User: The target is a DUF4156 domain-containing protein from Polaromonas.

Target sequence: MAGLAALLSACVAPGSQLESPPQTVQLDGHAYRVEQITASTWSAQAPRHLPDGPQKKANLVRAIEKASSCKVTDSSYGAGGVALNAQVDCGSRLKN

Starting nanobody, numbered sequentially: QVQLQESGGGLEQAGDSLRLSCAASGLTVSDYDMGWFRQAPGKEREFVAYIDWSGGTTYYTNSVKGRFTISRDNAKNTVYLQMNSLKPEDTAVYYCARLFIGSDYTDESNVRYWGQGTQVTVSS

Co-folded model of the target and the binder:
Amino acid sequence: MAGLAALLSACVAPGSQLESPPQTVQLDGHAYRVEQITASTWSAQAPRHLPDGPQKKANLVRAIEKASSCKVTDSSYGAGGVALNAQVDCGSRLKN
Amino acid sequence: QVQLQESGGGLEQAGDSLRLSCAASGLTVSDYDMGWFRQAPGKEREFVAYIDWSGGTTYYTNSVKGRFTISRDNAKNTVYLQMNSLKPEDTAVYYCARLFIGSDYTDESNVRYWGQGTQVTVSS
């Protein structure tokens, strides 16, 4: 019953999986949360206690690029100013 | 499998208070931004309240500010909506929601998981 072939199949009983939490990326000693929304769209969220500024904005971009392994090509801040929503380009590796 | 189960709805009189609960299974509520939406008969579903994953930031639609409070209990894996000074205009099915992080929390297209809903009816 619990043979190796059963472990290699992708069958998982309903209700046995816990949803994986959003990824965490550590930048400048702070945890940034990153979640993929679609194949090319990602969101990142900074800790609420961080002051607004260019470093927080840069780290939101870095968090998405680090988590996705892709380059951010377009981005906008979400409502409330602590999050970033971004498009990524995973085919831009030819530019390197 | 993720399930959000609302409870606590019922029939109230204007001016009464009611607390809704949203018990989660298959996810840990403190990992996510959570919200409440509501749908009145014949209307589109609308944003009511939001709490971020840390629990430190909340937002409300204007018509409920000062009357409703979103909160959570991480030990019970449950999100609450305390509804004070109820009005007939609050009559709706109330839905618990898990939102994608960093998205516009008022837009229901950013909801990853919905609860089944609980009816709140407020008579004058």

None of these binders has been made or assayed; all structures and binding effects are predictions.

What does Ser103Tyr in the binder's CDR3 do?

Reply: Computed binding is essentially unchanged. The starting design has no reliable placement on the target, and although Tyr103 rests against target Asn85, that brings no clear gain. The start remains the reference.

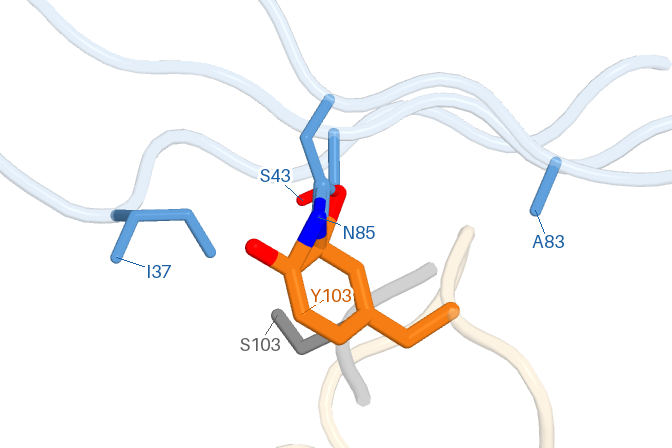
Ser103Tyr near target Ser43 and Asn85, with the old side chain gray, the new one orange and target residues blue. In every panel, a dashed line is a polar contact in that particular model; a bond that most other predictions lack is treated as absent in the text.

User: What about Thr57Ile and Tyr59Phe in CDR2, with Ser103Gln?

Reply: This candidate is level with the reference by the score. Ile57 touches target Arg48 and Gln103 hydrogen-bonds to target Ser43 and Asn85, while Phe59 finds no lasting partner. Plausible contacts alone do not guarantee an improvement, and none of these mutations is kept.

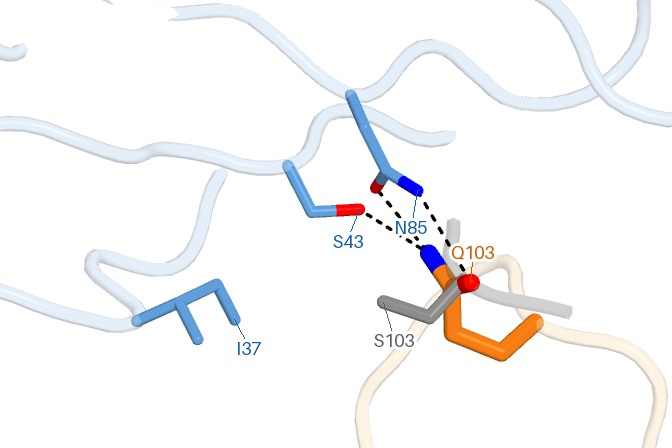
Ser103Gln beside target Ile37, Ser43 and Asn85.

User: And Asp52Trp in CDR2, with Leu99Tyr, Ser103Leu and Arg112Tyr in CDR3?

Reply: Together they are predicted to diminish binding. They add bulk and remove charges, but with neither design reliably docked, contacts cannot explain the loss.

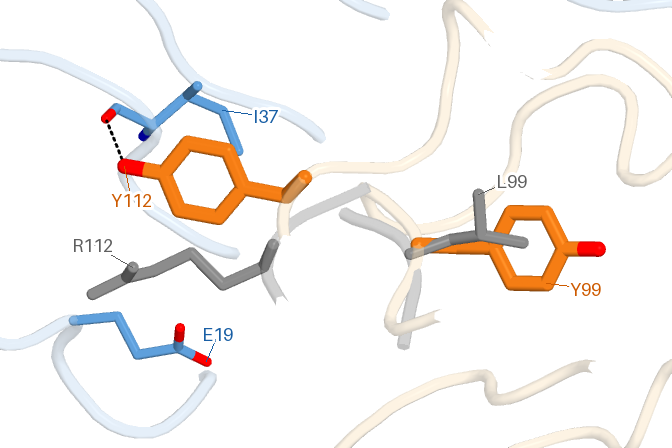
Arg112Tyr and Leu99Tyr, with target Glu19 and Ile37.

User: How do Asp33Ser in CDR1, Thr57Asp and Phe100Ser in CDR3 fare?

Reply: Computed binding goes down. Serine gives up the hydrophobic ring at position 100, but the placement stays uncertain and no single mutation can be blamed.

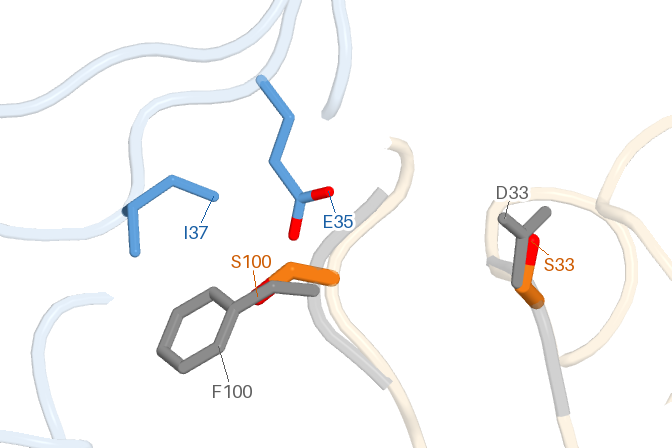
Phe100Ser and Asp33Ser, with target Glu35 and Ile37 and the old binder overlaid on the new pose.

User: What does Gly102Ile in CDR3 do alone?

Reply: It is expected to give a weaker binder, still without a settled pose. Glycine needs little room and allows unusual backbone angles, either of which this loop may rely on.

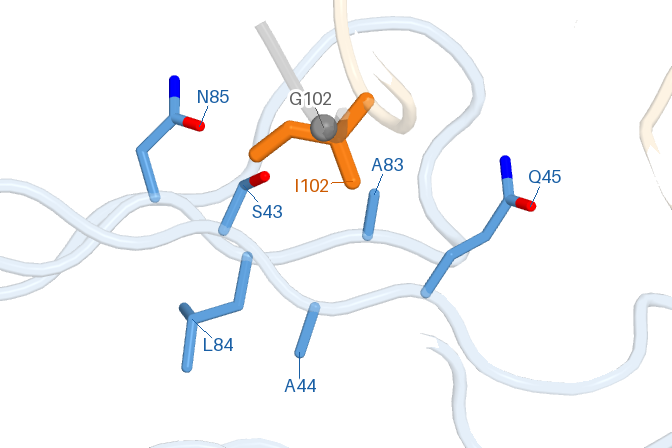
Gly102Ile near target Ser43, Gln45 and Asn85.

User: And Gly102Asn, with Asp52Ala, Ser54Gln and Thr57Glu in CDR2?

Reply: That candidate is inferior by the score, and its docking is unresolved. The result fits a preference for glycine at 102, though the CDR2 mutations could equally be responsible.

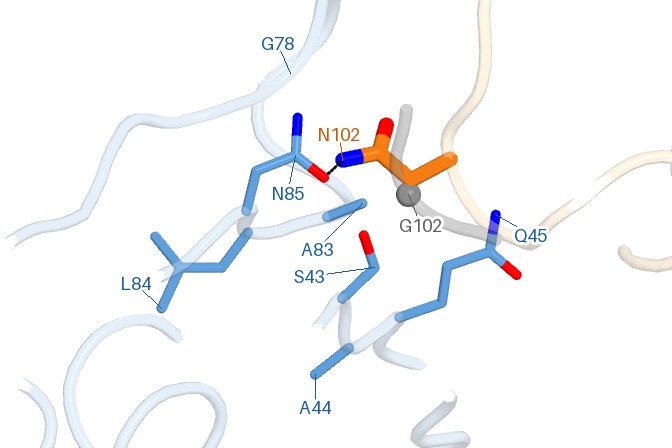
Gly102Asn near target Ala44, Ala83 and Asn85.

User: What about Thr57Ala, with Phe100Leu, Ser103Asp and Tyr105Arg in CDR3?

Reply: This set is predicted to diminish binding. It trades aromatic rings away and adds charges to CDR3, but no dependable interface emerges to show what matters.

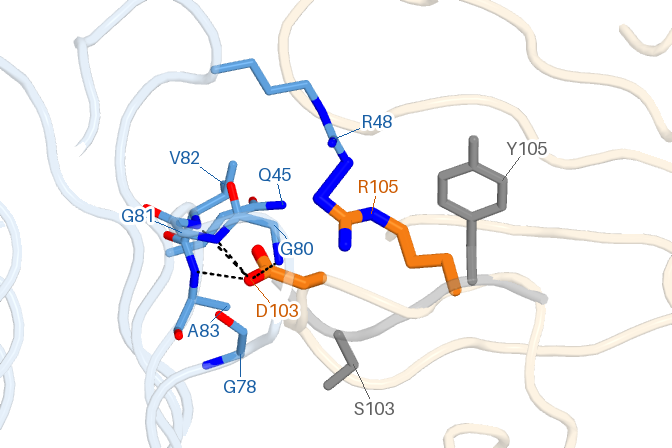
Ser103Asp and Tyr105Arg, with target Gln45, Arg48 and Ala83 and the old binder overlaid on the new pose.

User: How about Asp33Gln with Ile101Leu in CDR3?

Reply: Computed binding goes down. One removes a charge and the other moves a side-chain branch, yet without a credible pose the cause is unclear. The reference is still the start.

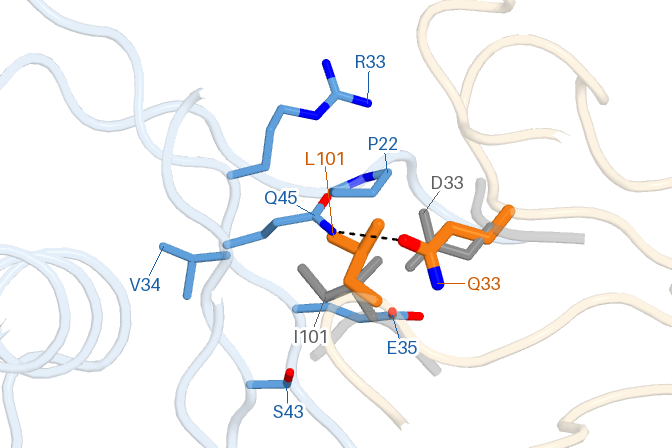
Ile101Leu and Asp33Gln, with target Arg33, Glu35 and Gln45.

User: What does Tyr32Trp in CDR1 do?

Reply: It is predicted to boost binding, and this candidate becomes the reference. The nanobody now has a defined placement, with Trp32 lying against target Glu19, Pro21 and Pro22 in a loop and Glu35 on a strand. Proline rings pair well with aromatic faces, so the broader indole probably anchors the binder where tyrosine cannot.

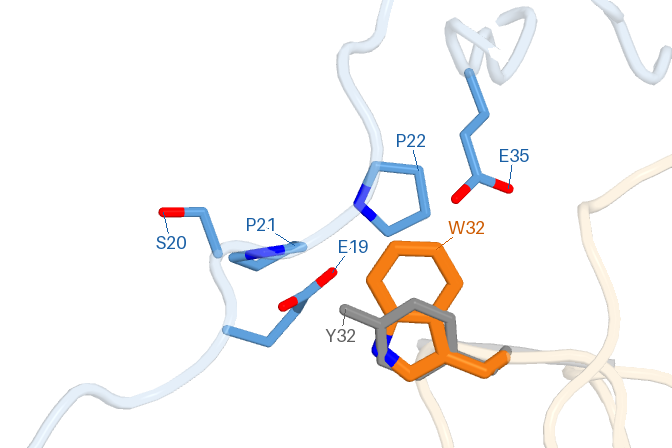
Tyr32Trp against target Glu19, Pro21, Pro22 and Glu35.

User: What about Asp33Trp, Gly56Leu in CDR2, and Gly102Tyr and Tyr113Arg in CDR3?

Reply: The candidate is expected to be a much weaker binder, and the defined pose is lost. In the reference, Asp33 only grazes target Gln45 and Gly56 has no steady partner, but the Gly102 backbone hydrogen-bonds to target Asn85 and Tyr113 to target Glu19. Crowding at 102 or disruption at 113 might contribute, though neither is isolated.

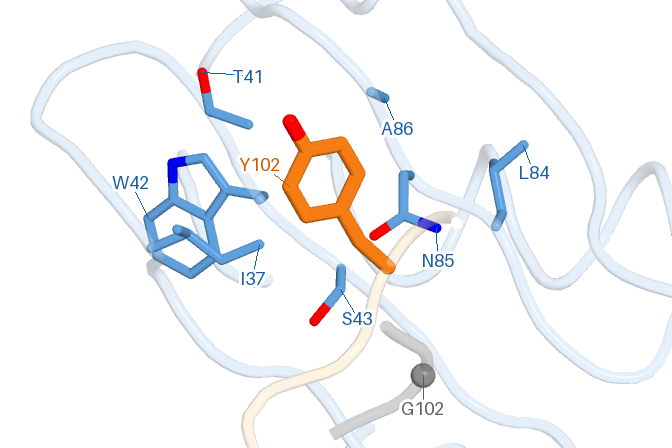
Gly102Tyr near target Ser43 and Asn85, with the variant overlaid on the reference pose.

User: And Gly26His and Asp31Tyr in CDR1, with Thr57Arg and Tyr113His?

Reply: Computed binding goes up, and all four carry into the new reference. His26 retains glycine's backbone hydrogen bond with target Glu19 and adds contact with target Gln17. Tyr31, like the aspartate, sits on target Pro21 and Pro22 and bonds through its backbone to target Arg33, but its ring may suit the prolines better. His113 preserves the hydrogen bond and packing with Glu19.

Arg57 presses against target Arg48, which threonine only brushed. Arginines can stack despite their like charges, but this one may simply be tolerated, as the gain belongs to the whole group.

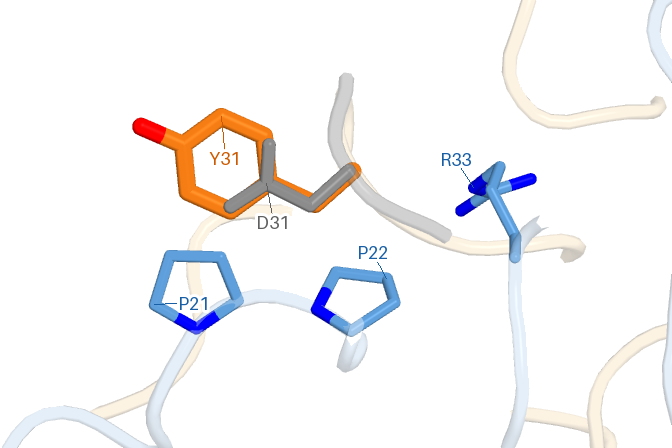
Asp31Tyr beside target Pro21, Pro22 and Arg33.

User: What happens with Trp53Phe in CDR2 and Ile101Val?

Reply: The pair is superior by the score and joins the reference. Phe53 lies against target Arg33 as tryptophan did, a natural pairing of ring and cation. Val101 loses contact with target Gln45 but keeps Pro22, Arg33 and Glu35, along with backbone hydrogen bonds to Glu35 and Ser43. Binder Tyr50 also gains a hydrogen bond to target Arg48. The smaller side chains may let the loops seat better.

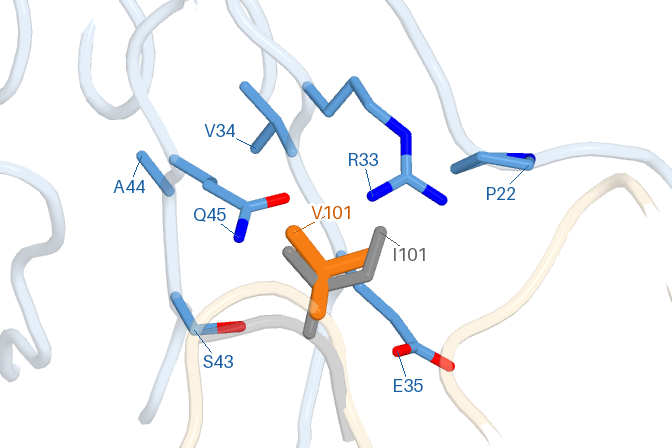
Ile101Val among target Pro22, Arg33, Glu35, Ser43 and Gln45.

User: How about Phe53Arg, Arg57Asp, Gly102Phe and His113Met?

Reply: These are predicted to diminish binding sharply, leaving no reliable pose. Asp57 might seem a better partner for target Arg48, but Arg53 puts a positive charge where a ring met target Arg33. Met113 cannot reproduce histidine's hydrogen bond to target Glu19, and Phe102 adds bulk where glycine skims target Ala44, Gln45 and Ala83. Any of these could contribute.

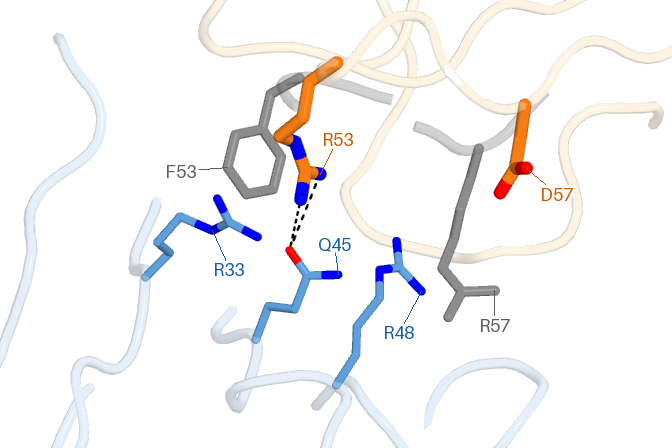
Phe53Arg and Arg57Asp, with target Arg33, Gln45 and Arg48.

User: What about Phe100Val with Thr106Ser in CDR3?

Reply: Computed binding goes down steeply, so neither is adopted. Phe100 touches target Glu35 and Ile37, whereas valine reaches only Ile37, and the bond from Tyr50 to target Arg48 disappears. Position 106 has no stable target contact either way, though it could influence loop shape. The two mutations' effects cannot be separated here.

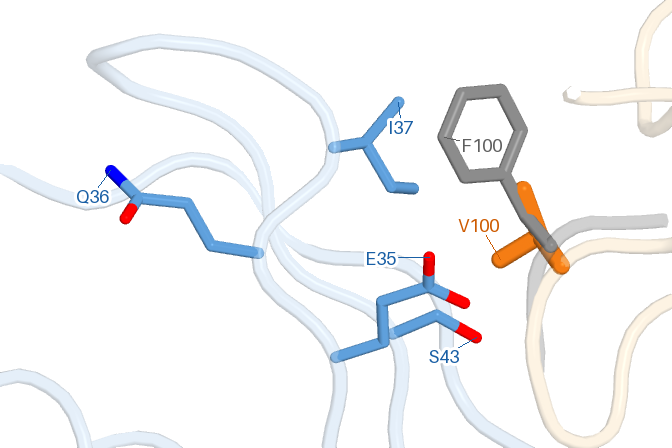
Phe100Val near target Glu35 and Ile37.

User: And Trp32Leu alone?

Reply: It is expected to make a far weaker binder. Tryptophan's contacts with target Glu19, Pro21, Pro22 and Glu35 give way to an uncertain placement. Together with the tyrosine result, this suggests that the site needs a large, flat ring system, beyond mere hydrophobicity. Trp32 stays.

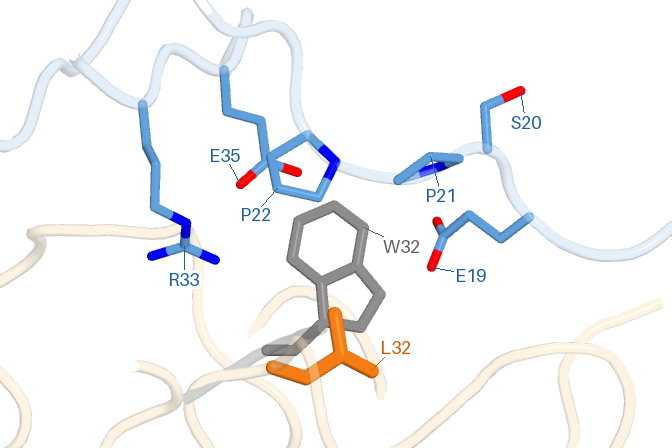
Trp32Leu near target Glu19, Pro21, Pro22 and Glu35, with the variant overlaid on the reference pose.

User: What do Gly56Asp, Phe100Val and Ser103Gly do together?

Reply: They are predicted to boost binding, and all are kept. Positions 56 and 103 have no steady target contact before or after. Val100 again holds only target Ile37, and the Tyr50 bond is again lost, so those changes alone cannot explain the earlier drop. This time binder Val101 gains contact with target Ala44 and Gln45, and binder Arg112 forms a salt bridge with target Glu35. Gly103 may let CDR3 settle differently, but that is an inference.

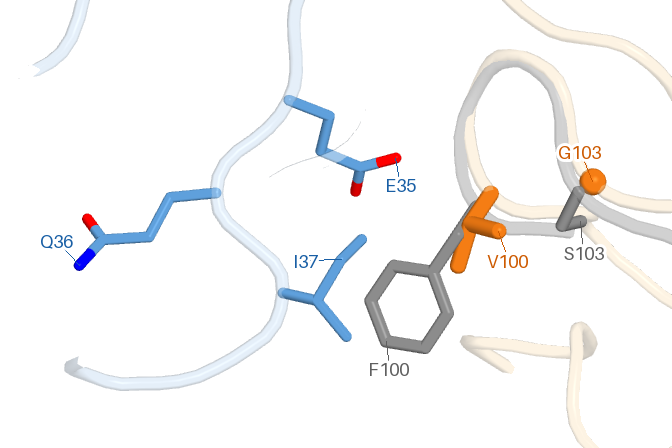
Phe100Val and Ser103Gly, with target Glu35, Gln36 and Ile37.

User: Which design is best overall, and what does this target want?

Reply: That last candidate is best, far superior to the start by the score and with a confidently modelled interface.

Final sequence: QVQLQESGGGLEQAGDSLRLSCAASHLTVSYWDMGWFRQAPGKEREFVAYIDFSGDRTYYTNSVKGRFTISRDNAKNTVYLQMNSLKPEDTAVYYCARLVVGGDYTDESNVRHWGQGTQVTVSS

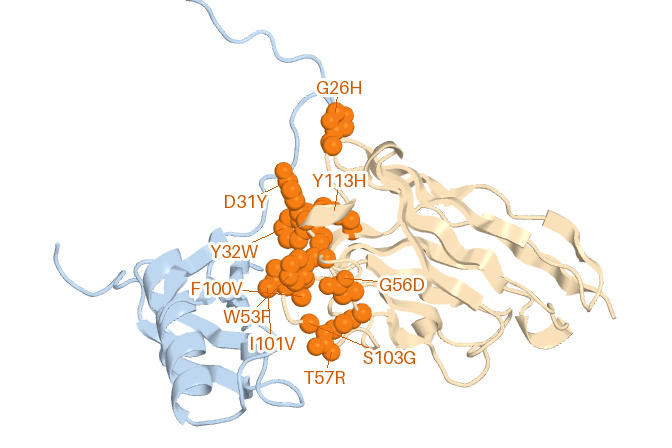
The final complex, with the target pale blue, the binder pale orange and side chains that differ from the start as orange spheres.

Above all, the predictions favor tryptophan at binder position 32, against target Glu19, Pro21, Pro22 and Glu35. Around it, the binder's Tyr31 meets target Pro21, Phe53 meets Arg33, and His26 covers the loop from Gly15 to Gln17, although these mutations are supported only in groups.

On the target's strands, the favored design places a compact hydrophobic Val101, whose backbone bonds to Glu35 and Ser43, while Val100 covers nearby Ile37. The target's acids take positive or hydrogen-bonding partners: binder Arg98 forms salt bridges with Glu19 and Glu35, Arg112 pairs with Glu35, and His113 bonds to Glu19.

The predictions argue against smaller residues at binder position 32 and against replacing Gly102, where every substitution accompanies a loss, though only isoleucine appears alone. They also suggest caution with a positive charge facing target Arg33, and with judging Val100 apart from the changes made alongside it.